# Designing a minibinder against the thioesterase THEM4

The surface this binder covers consists of an exposed strand edge, the loop that follows it, and a neighboring patch of loop and helix. It belongs to acyl-coenzyme A thioesterase THEM4 from an unclassified Candidatus Cloacimonadota bacterium, possibly one domain of a larger protein.

Target: MEELRFDTCFACGKHNEHGLKLKFSYYEGKAVAEFASPACYEGYPGVIHGGIISTLMDEAMAKAILMSGNSAVTAQLTSHFRKPLRTGIKVLVSGWITEAKSRTIKAAAQIADATGTIIATAEAVFIISGG

Starting 94-residue minibinder: GFEVFRFRFPRDELSPRQLHDLRLLAMAAADHAMWLAFGDDDDWDFDVTVTIEPDDDDGDVTFTVKMNGENIAKFRPELRERFRRLFDRFRRRS

Backbone model:
């Protein structure tokens, strides 16, 4: 019951608009941001919700695309979950373009901790939206 | 990998923003798979792919959630029911 309520709030998209408040820097073709999650984004005690993980990566990829001068929407998102993200642990979220064609852009993202250990990765296909 | 959830609906039923939110909702719902398969384990190995693809030229789109991971395949029935309930709630509120 309570997990359905949380998922519904997430689905409303309000947190996406006012967001995780990531501040991305664009460096060497990558959009990069630091993130340390507060407890309110936990899915289970001490572990950050998988939806937050995927949102971080989707935003990083979208930022990289935006900085390349394109407007695009996500058509496919694959997230690879490898380690739990613990509450309060600082990570680096990165996104970059892997392939650009006339109508589609492919991008990748990762989340790594301070030691370089991969927490999660993602790939996505974006459809270029006119302009 | 294996398909957990598939649903076809009219393309104009959901706005581009709602489609974006639906993809992220599907990723959030996969969180349950993490706990069914891994619990407090420090090594996770599963993937979630969410696709929204137009069907030919008839105006429908197909929403698909697929997962990959040896430890989660046995929880497919529980995951299918969880996605169904979340999707139904999403559509009622949209």
């Amino acid at each position: 019951m309570e997990e359905l309520r949380f998922d519904t709030c997430f689905a409303c998209g309000k947190h996406n608009e006012h967001g995780l408040k990531l501040k991305f820097s664009y460096y060497e073709g990558k959009a990069v941001a630091e993130f340390a999650s507060p407890a309110c984004y936990e899915g289970y005690p001490g572990v950050i919700h998988g939806g937050i993980i995927s949102t971080l990566m989707d935003e990083a990829m979208a930022k990289a695309i935006l900085m390349s001068g394109n407007s695009a929407v996500t058509a496919q998102l694959t997230s690879h979950f490898r380690k739990p993200l613990r509450t309060g642990i600082k990570v680096l979220v990165s996104g970059w373009i892997t392939e650009a064609k006339s109508r589609t852009i492919k991008a990748a993202a990762q989340i790594a901790d301070a030691t370089g250990t991969i927490i999660a990765t993602a790939e996505a296909v974006f459809i270029i939206s006119g302009g | 990998g294996f398909e957990v959830f598939r649903f076809r609906f009219p393309r104009d039923e959901l706005s581009p923003r709602q489609l974006h939110d639906l993809r992220l909702l599907a990723m959030a719902a996969a969180d349950h798979a993490m706990w069914l398969a891994f619990g407090d384990d420090d090594d996770w190995d599963f993937d979630v792919t969410v696709t929204i693809e137009p069907d030919d030229d008839d105006g429908d789109v197909t929403f698909t959630v697929k997962m990959n991971g040896e430890n989660i395949a046995k929880f497919r029935p529980e995951l299918r029911e969880r996605f169904r309930r979340l999707f139904d709630r999403f559509r009622r509120r949209s």

Every structure and outcome here is a model's prediction, untested by experiment.

The binder's second strand, from Phe46 to Ile52, pairs backbone to backbone with the target strand from Ala75 to Phe81. The loop before it meets target Arg82 through Arg86, while the binder's first helix lies against target Tyr44, Gly50 and Leu77. All substitutions are in the binder, and each variant is compared with the parent, the best design up to that point.

## The binder's loop and first helix

Problem: What happens with alanine in place of Asp21, valine in place of Met34, isoleucine in place of Trp44 and glycine in place of Phe46?

Solution: Predicted affinity falls. Helix position 34 and strand position 46 both stop packing against target Phe81, and loop position 44 loses target Val47. Position 21 makes no steady contact either way. Thinner cover over Phe81 may matter, but the substitutions are not separated.

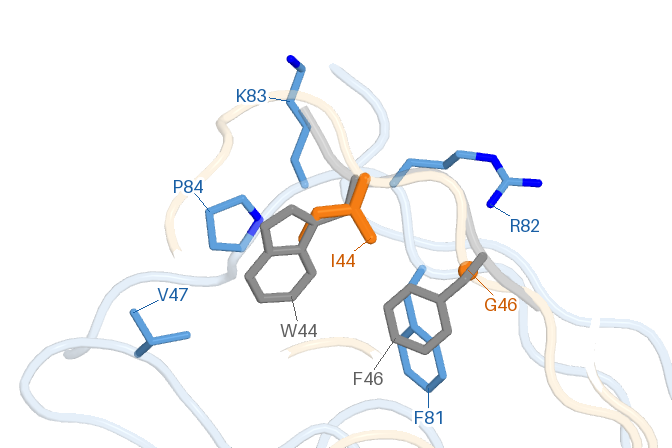
Ile44 and Gly46 near target Val47 and Phe81 through Pro84, with old side chains gray, new ones orange and target residues blue. Throughout, dashed lines are the polar contacts of just the one model drawn; some don't hold up in repeat predictions, and the text doesn't count them.

Problem: How does a variant fare with asparagine in place of Arg23, leucine in place of Trp44, tyrosine in place of Phe46 and methionine in place of Ile52?

Solution: It comes out far behind in the prediction. The original residues engage target Thr74, Ala75 and Phe81 through Pro84, spanning the paired strand. The variant has no reliable placement, so no particular contact can be blamed.

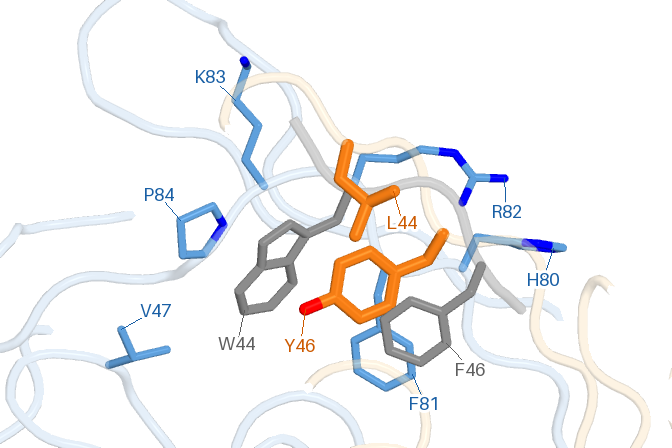
Tyr46 and Leu44, laid onto the parent's pose, near target Val47 and His80 through Pro84.

Problem: What follows from leucine in place of Arg23, glutamate in place of Asp31, glutamine in place of His32 and arginine in place of Gly39?

Solution: This is a better predicted binder, and it becomes the parent. Leu23 trades a hydrogen bond to target Thr74 for hydrophobic packing on target Leu77. The longer Glu31 lies against target Gly50 and Phe81, Gln32 switches its hydrogen bond from target Tyr44 to His49, and loop residue Arg39 now rests on that tyrosine. Binder His20 also gains a hydrogen bond to target Asp58. The credit belongs to the set.

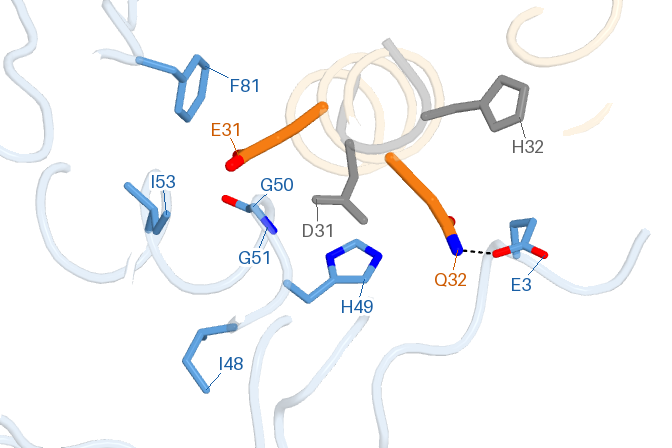
Glu31 and Gln32 near target His49, Gly50, Ile53 and Phe81.

Problem: What is the effect of glycine in place of Asp41, tyrosine in place of Asp42, methionine in place of Ile52 and lysine in place of Arg89?

Solution: The combination is computed to be unfavorable. Uncharged Tyr42 cannot keep the salt bridge to target Arg86. Binder Asp43 also loses its bridge to target Lys83, and Trp44 its backbone bond to target Arg82, suggesting a loosened loop. Met52 preserves the strand pairing.

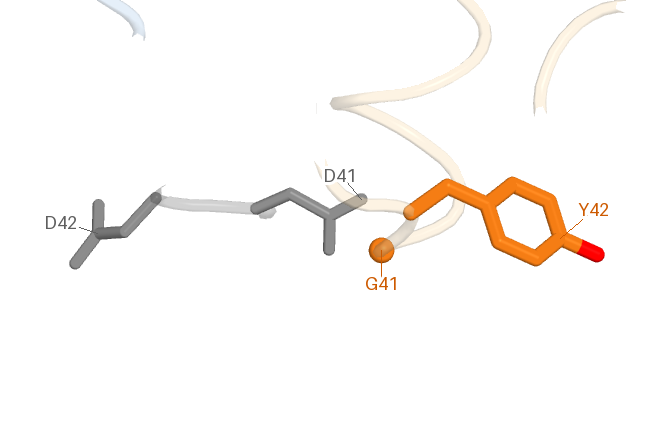
Tyr42 and Gly41, with the old binder laid onto the new pose and no target residue close enough to draw.

Problem: Does it help to have leucine in place of Gln18, methionine in place of Glu31, tyrosine in place of Trp35 and valine in place of Phe46?

Solution: The variant is a poorer predicted binder. Met31 keeps glutamate's packing partners, although it lacks the carboxylate. Helix residue Tyr35 gives up target Gly43 and His49 for Val47, and Val46 no longer packs on target Phe81. These changes do not single out a cause.

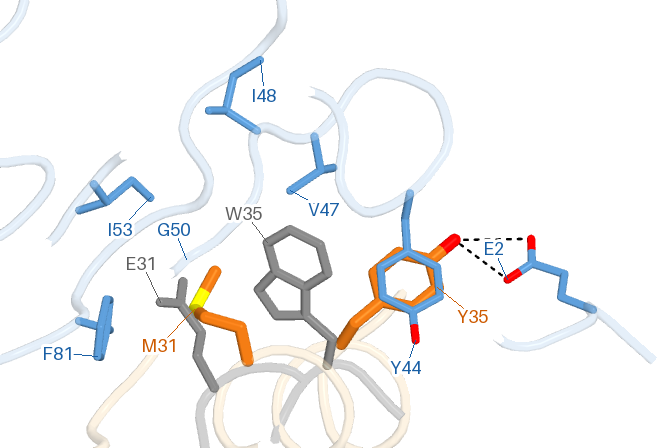
Tyr35 and Met31 near target Tyr44, Val47, Gly50 and Phe81.

Problem: What results from glutamine in place of Pro16, tyrosine in place of Glu31, glutamate in place of Arg39 and tyrosine in place of Thr49?

Solution: The prediction puts this variant behind. Gln16 packs on target Val73 and Tyr31 reaches target Ile53, but Glu39 leaves target Tyr44. On the strand, Tyr49 loses threonine's hydrogen bond to target Thr78, and binder Thr51 loses its own to target Gln76. The added packing may not repay these polar losses.

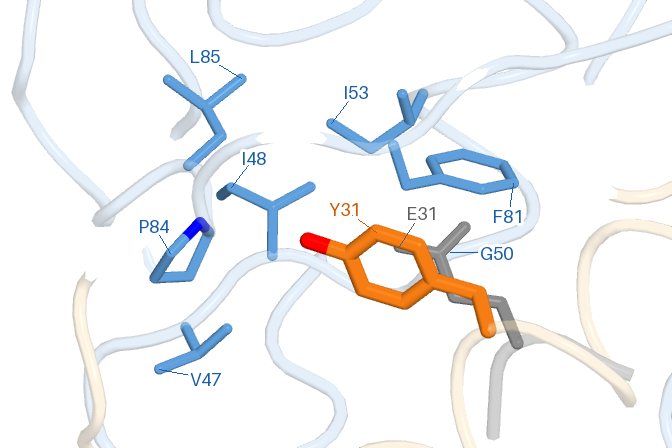
Tyr31 near target Gly50, Ile53 and Phe81.

## The strand pairing and the helix beside it

Problem: What does methionine in place of Val48 do on its own?

Solution: Predicted affinity drops. The backbone bond to target Ser79 survives, but the binder shifts and its Trp35 leaves target Gly43. Side chains that branch near the backbone, as valine does, favor strands, so long, flexible methionine may seat this one less well.

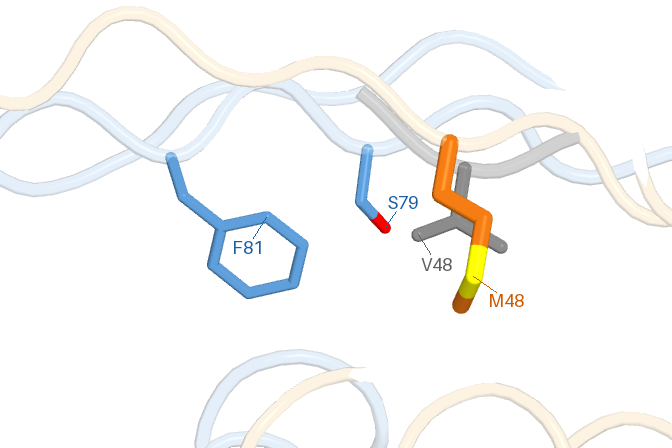
Met48 beside target Ser79 and Phe81.

Problem: How does the binder respond to phenylalanine in place of Leu23, glutamine in place of Leu25, histidine in place of Asp41 and leucine in place of Asp42?

Solution: It is a poorer predicted binder. Phe23 spreads over target Thr74 through Leu77, yet the pose shifts. The loop's salt bridges to target Arg86 and Lys83 disappear, as does the hydrogen bond from binder Thr51 to target Gln76, plausibly outweighing the wider packing.

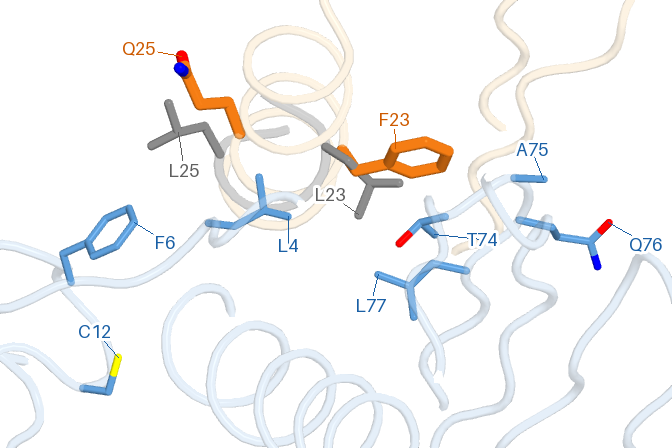
Phe23 and Gln25 with target Phe6 and Thr74 through Leu77.

Problem: What comes of proline in place of Leu23, phenylalanine in place of both Leu24 and Glu31, and alanine in place of Phe90?

Solution: Predicted affinity is about level, and the parent stays. Pro23 leaves target Leu77, and binder His20 loses its bond to target Asp58. However, Phe24 now covers Leu77 and reaches target Ser54 and Thr55, while Phe31 adds target Tyr44 and Val47. Gains and losses may cancel.

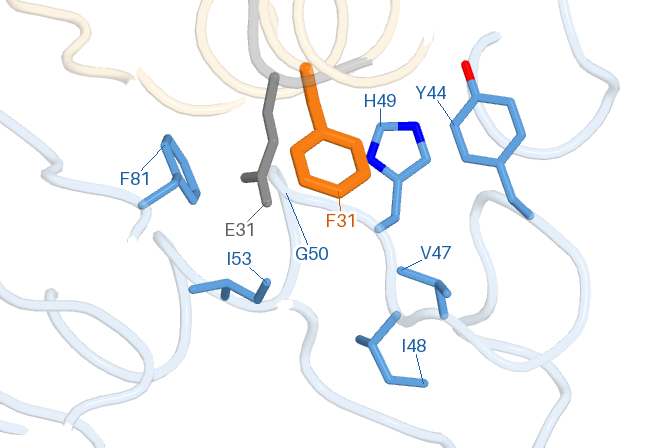
Phe31 among target Tyr44, Val47, Gly50 and Phe81.

Problem: What happens with serine in place of Leu23, leucine in place of Arg39, asparagine in place of Asp41 and alanine in place of Val50?

Solution: Predicted affinity falls sharply, and the pose shifts. Ser23 leaves target Leu77, this time with no larger neighbor to compensate, and Leu39 leaves target Tyr44. Ala50 keeps its backbone bond to Leu77, although alanine generally supports a strand less well than valine.

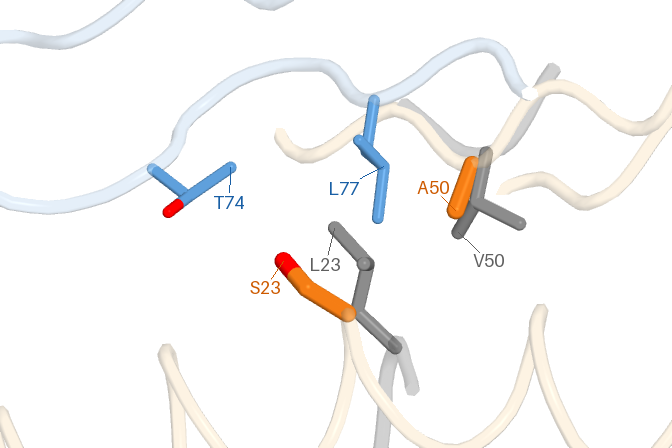
Ala50 and Ser23 near target Thr74 and Leu77.

## Around target Phe81

Problem: What is the effect of aspartate in place of Met34 alone?

Solution: The substitution is computed to be unfavorable. Methionine only grazes target Phe81 from the helix, and aspartate makes no steady contact. Binder Asp42 also loses its bridge to target Arg86. A negative charge may sit poorly between the hydrophobic ring and the binder's acidic loop.

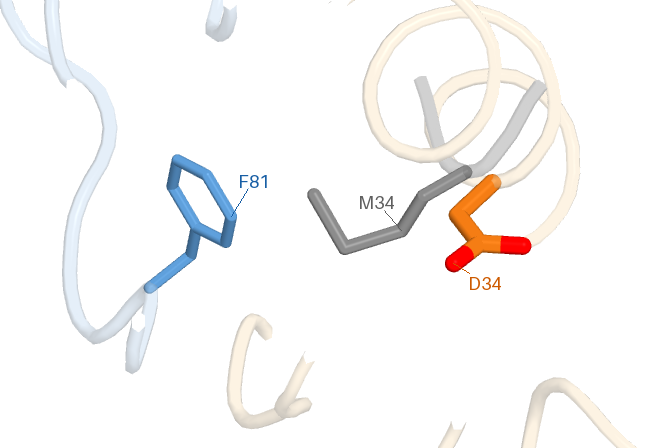
Asp34 near target Phe81.

Problem: And what about alanine in place of Phe46 alone?

Solution: Predicted affinity hardly moves, so the parent is retained. Packing on target Phe81 goes, but the backbone bonds to target Phe81 and Arg82 remain, and binder Glu31 gains contacts with target Gly51 and Ile53. This position seems to contribute mainly through its backbone.

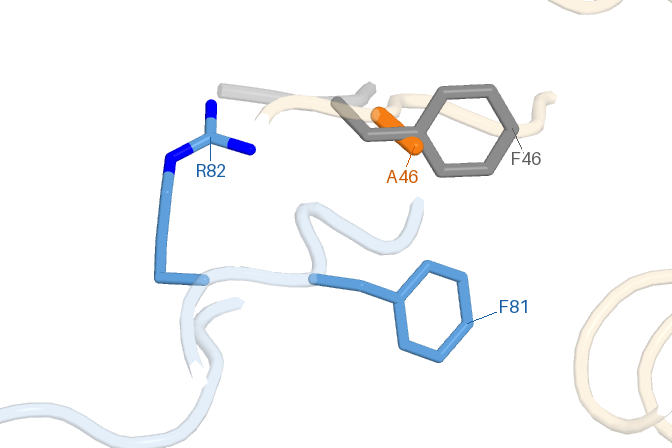
Ala46 beside target Phe81 and Arg82.

Problem: How does isoleucine in place of Trp44 fare by itself?

Solution: It comes out ahead in the prediction and is carried forward. Like tryptophan, isoleucine packs along target Phe81 through Pro84 and bonds to the backbone of Arg82. The unchanged contacts do not explain the gain, though a compact hydrophobic side chain may fit more easily. The first variant included this substitution, so its companions there probably masked the benefit.

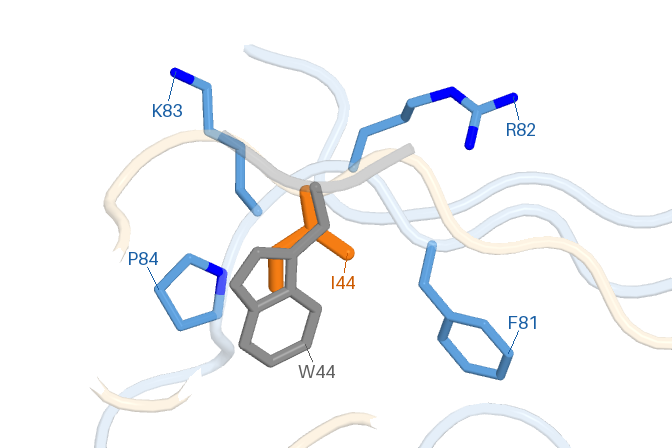
Ile44 against target Phe81, Arg82, Lys83 and Pro84.

Problem: What follows from phenylalanine in place of both His20 and Asp42, proline in place of Asp47 and tryptophan in place of Phe75?

Solution: The result is a far poorer predicted binder with no dependable pose. In the parent, His20 bonds to target Asp58, Asp42 to target Arg86, and Asp47 to target His80 and Arg82. The replacements cannot supply those polar groups, and proline tends to disrupt strands, but their separate effects are unknown.

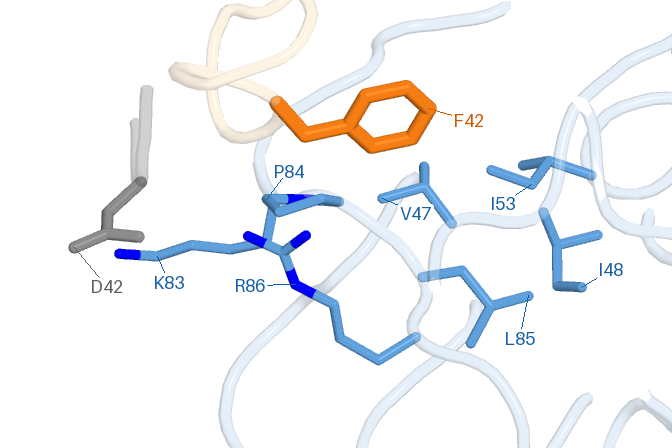
Phe42, laid onto the parent's pose, near target Lys83 through Arg86.

Problem: What results from tyrosine in place of Leu23, glutamate in place of both Asp42 and Ile44, and alanine in place of Val50?

Solution: The set is computed to be strongly unfavorable. Tyr23 adds a hydrogen bond to the backbone of target Ala75, but the binder shifts. Charged Glu44 loses all of isoleucine's contacts, the bridges to target Lys83 and Arg86 break, and binder Thr51 leaves target Gln76. The loop appears to have come loose.

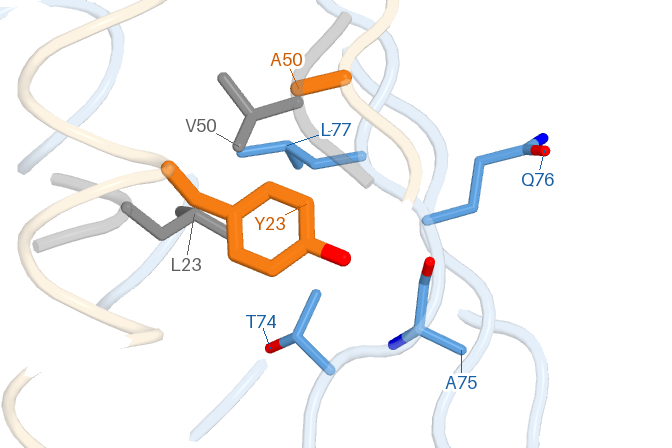
Tyr23 and Ala50 along target Thr74 through Leu77.

## The helices and their neighbors

Problem: What does isoleucine in place of Ala29 do alone?

Solution: Predicted affinity falls steeply, and the binder adopts a different pose. Neither residue makes steady target contact, so contacts say little here. The bulkier, branched side chain may disturb how the first helix packs.

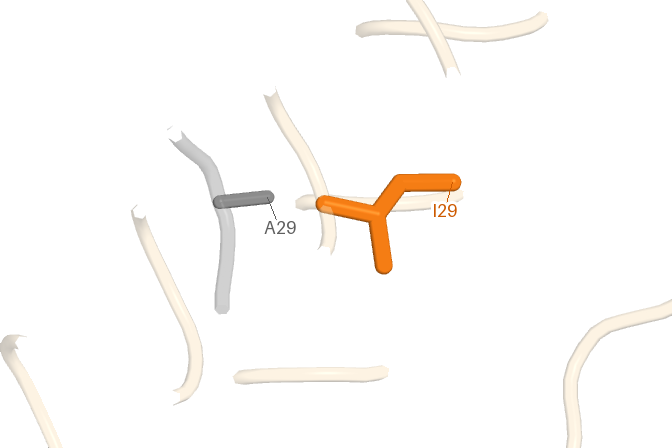
Ile29, with the old binder laid onto the new pose and no target residue close enough to draw.

Problem: What does tyrosine in place of Trp35 do alone?

Solution: The prediction is essentially unchanged, and the parent stays. Tyrosine keeps target Tyr44 and Val47 but loses Pro84. Either aromatic ring seems adequate at this helix position.

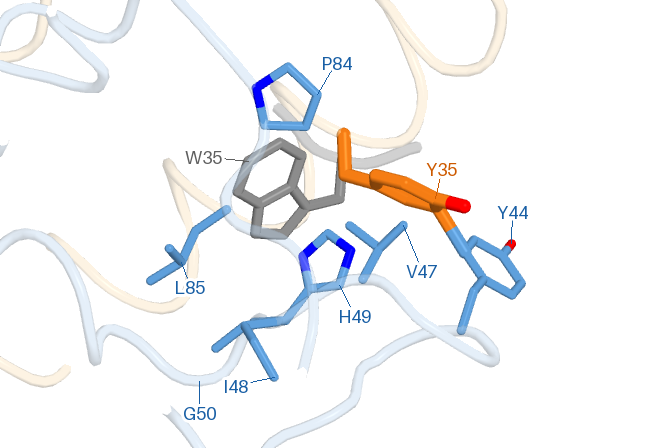
Tyr35 near target Tyr44, Val47 and Pro84.

Problem: How does a variant fare with leucine in place of Asp21, arginine in place of Lys74, serine in place of Leu79 and glutamine in place of Arg82?

Solution: It finishes far behind in the prediction. None of these positions holds the target firmly, yet the pose shifts: binder Leu24 leaves target Asp58, and Glu31 moves its hydrogen bond from target Gly51 to Gly50. The cause may be indirect, such as polar Ser79 weakening the second helix's packing.

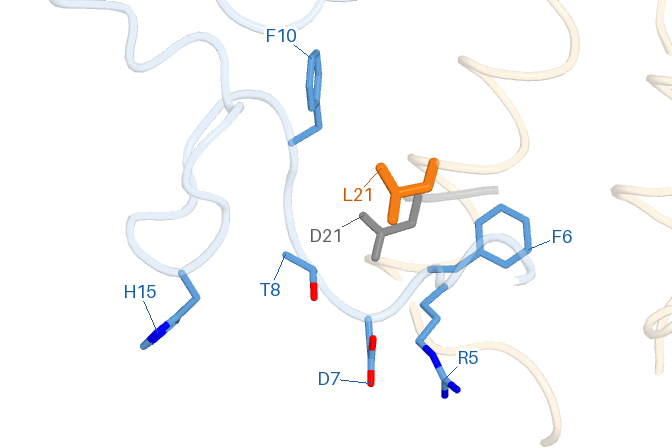
Leu21 near target Phe6, Asp7 and Phe10.

Problem: What happens with lysine in place of Leu25, tyrosine in place of Trp35, glutamate in place of Asp43 and isoleucine in place of Val48?

Solution: Predicted affinity rises, and this variant becomes the parent. The pose shifts, with Tyr35 packing on target Ile53, Phe81 and Pro84 instead of Tyr44 and Val47. Glu43 keeps the bridge to target Lys83, branched Ile48 keeps valine's contacts with target Ser79 and Phe81, and Lys25 makes no steady contact. Since Tyr35 alone was neutral, the gain presumably depends on its companions.

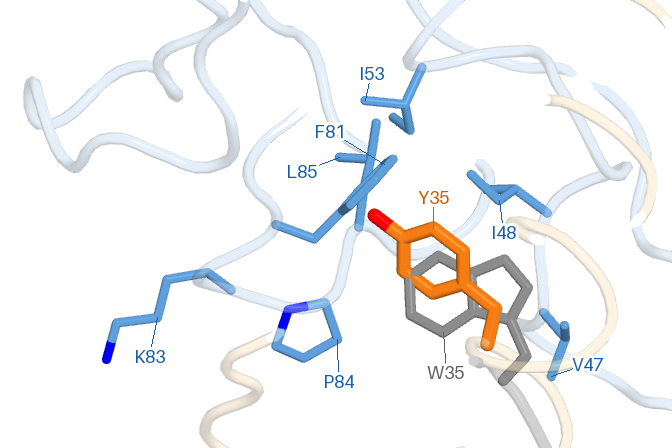
Tyr35 among target Ile53, Phe81 and Pro84.

## What this target wants

That last variant is the best overall, a far better predicted binder than the start, with a confidently modelled interface. It carries Leu23, Lys25, Glu31, Gln32, Tyr35, Arg39, Glu43, Ile44 and Ile48.

Final design: GFEVFRFRFPRDELSPRQLHDLLLKAMAAAEQAMYLAFRDDDEIDFDITVTIEPDDDDGDVTFTVKMNGENIAKFRPELRERFRRLFDRFRRRS

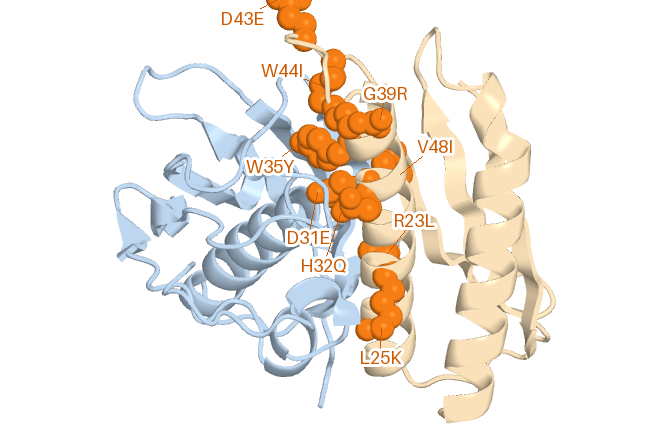
The whole final complex, with the target pale blue, the binder pale orange and side chains that differ from the start as orange spheres.

The predictions favor an unbroken binder strand paired with target Ala75 through Phe81. The best design has branched hydrophobic residues at 48 and 50, and threonines at 49 and 51 that hydrogen-bond to target Thr78 and Gln76. The ring at 46 appears dispensable.

In the loop, they favor isoleucine at 44 against target Phe81 through Pro84, with acidic residues at 43, 45 and 47 facing target Lys83 and Arg82. Every variant replacing Asp42 falls behind, although none isolates it and its salt bridge is absent from the final model.

On the first helix, the favored arrangement places hydrophobic Leu23 and Met27 over target Leu77 and an aromatic ring at 35. Glu31 accepts hydrogen bonds from the backbone of target Gly51 through Ser54, a helix start well suited to a carboxylate.

The clearest predicted things to avoid are isoleucine at 29, aspartate at 34 and methionine at 48. Proline at 47, glutamate at 44 and alanine at 50 are also suspect, though they appear only alongside other substitutions.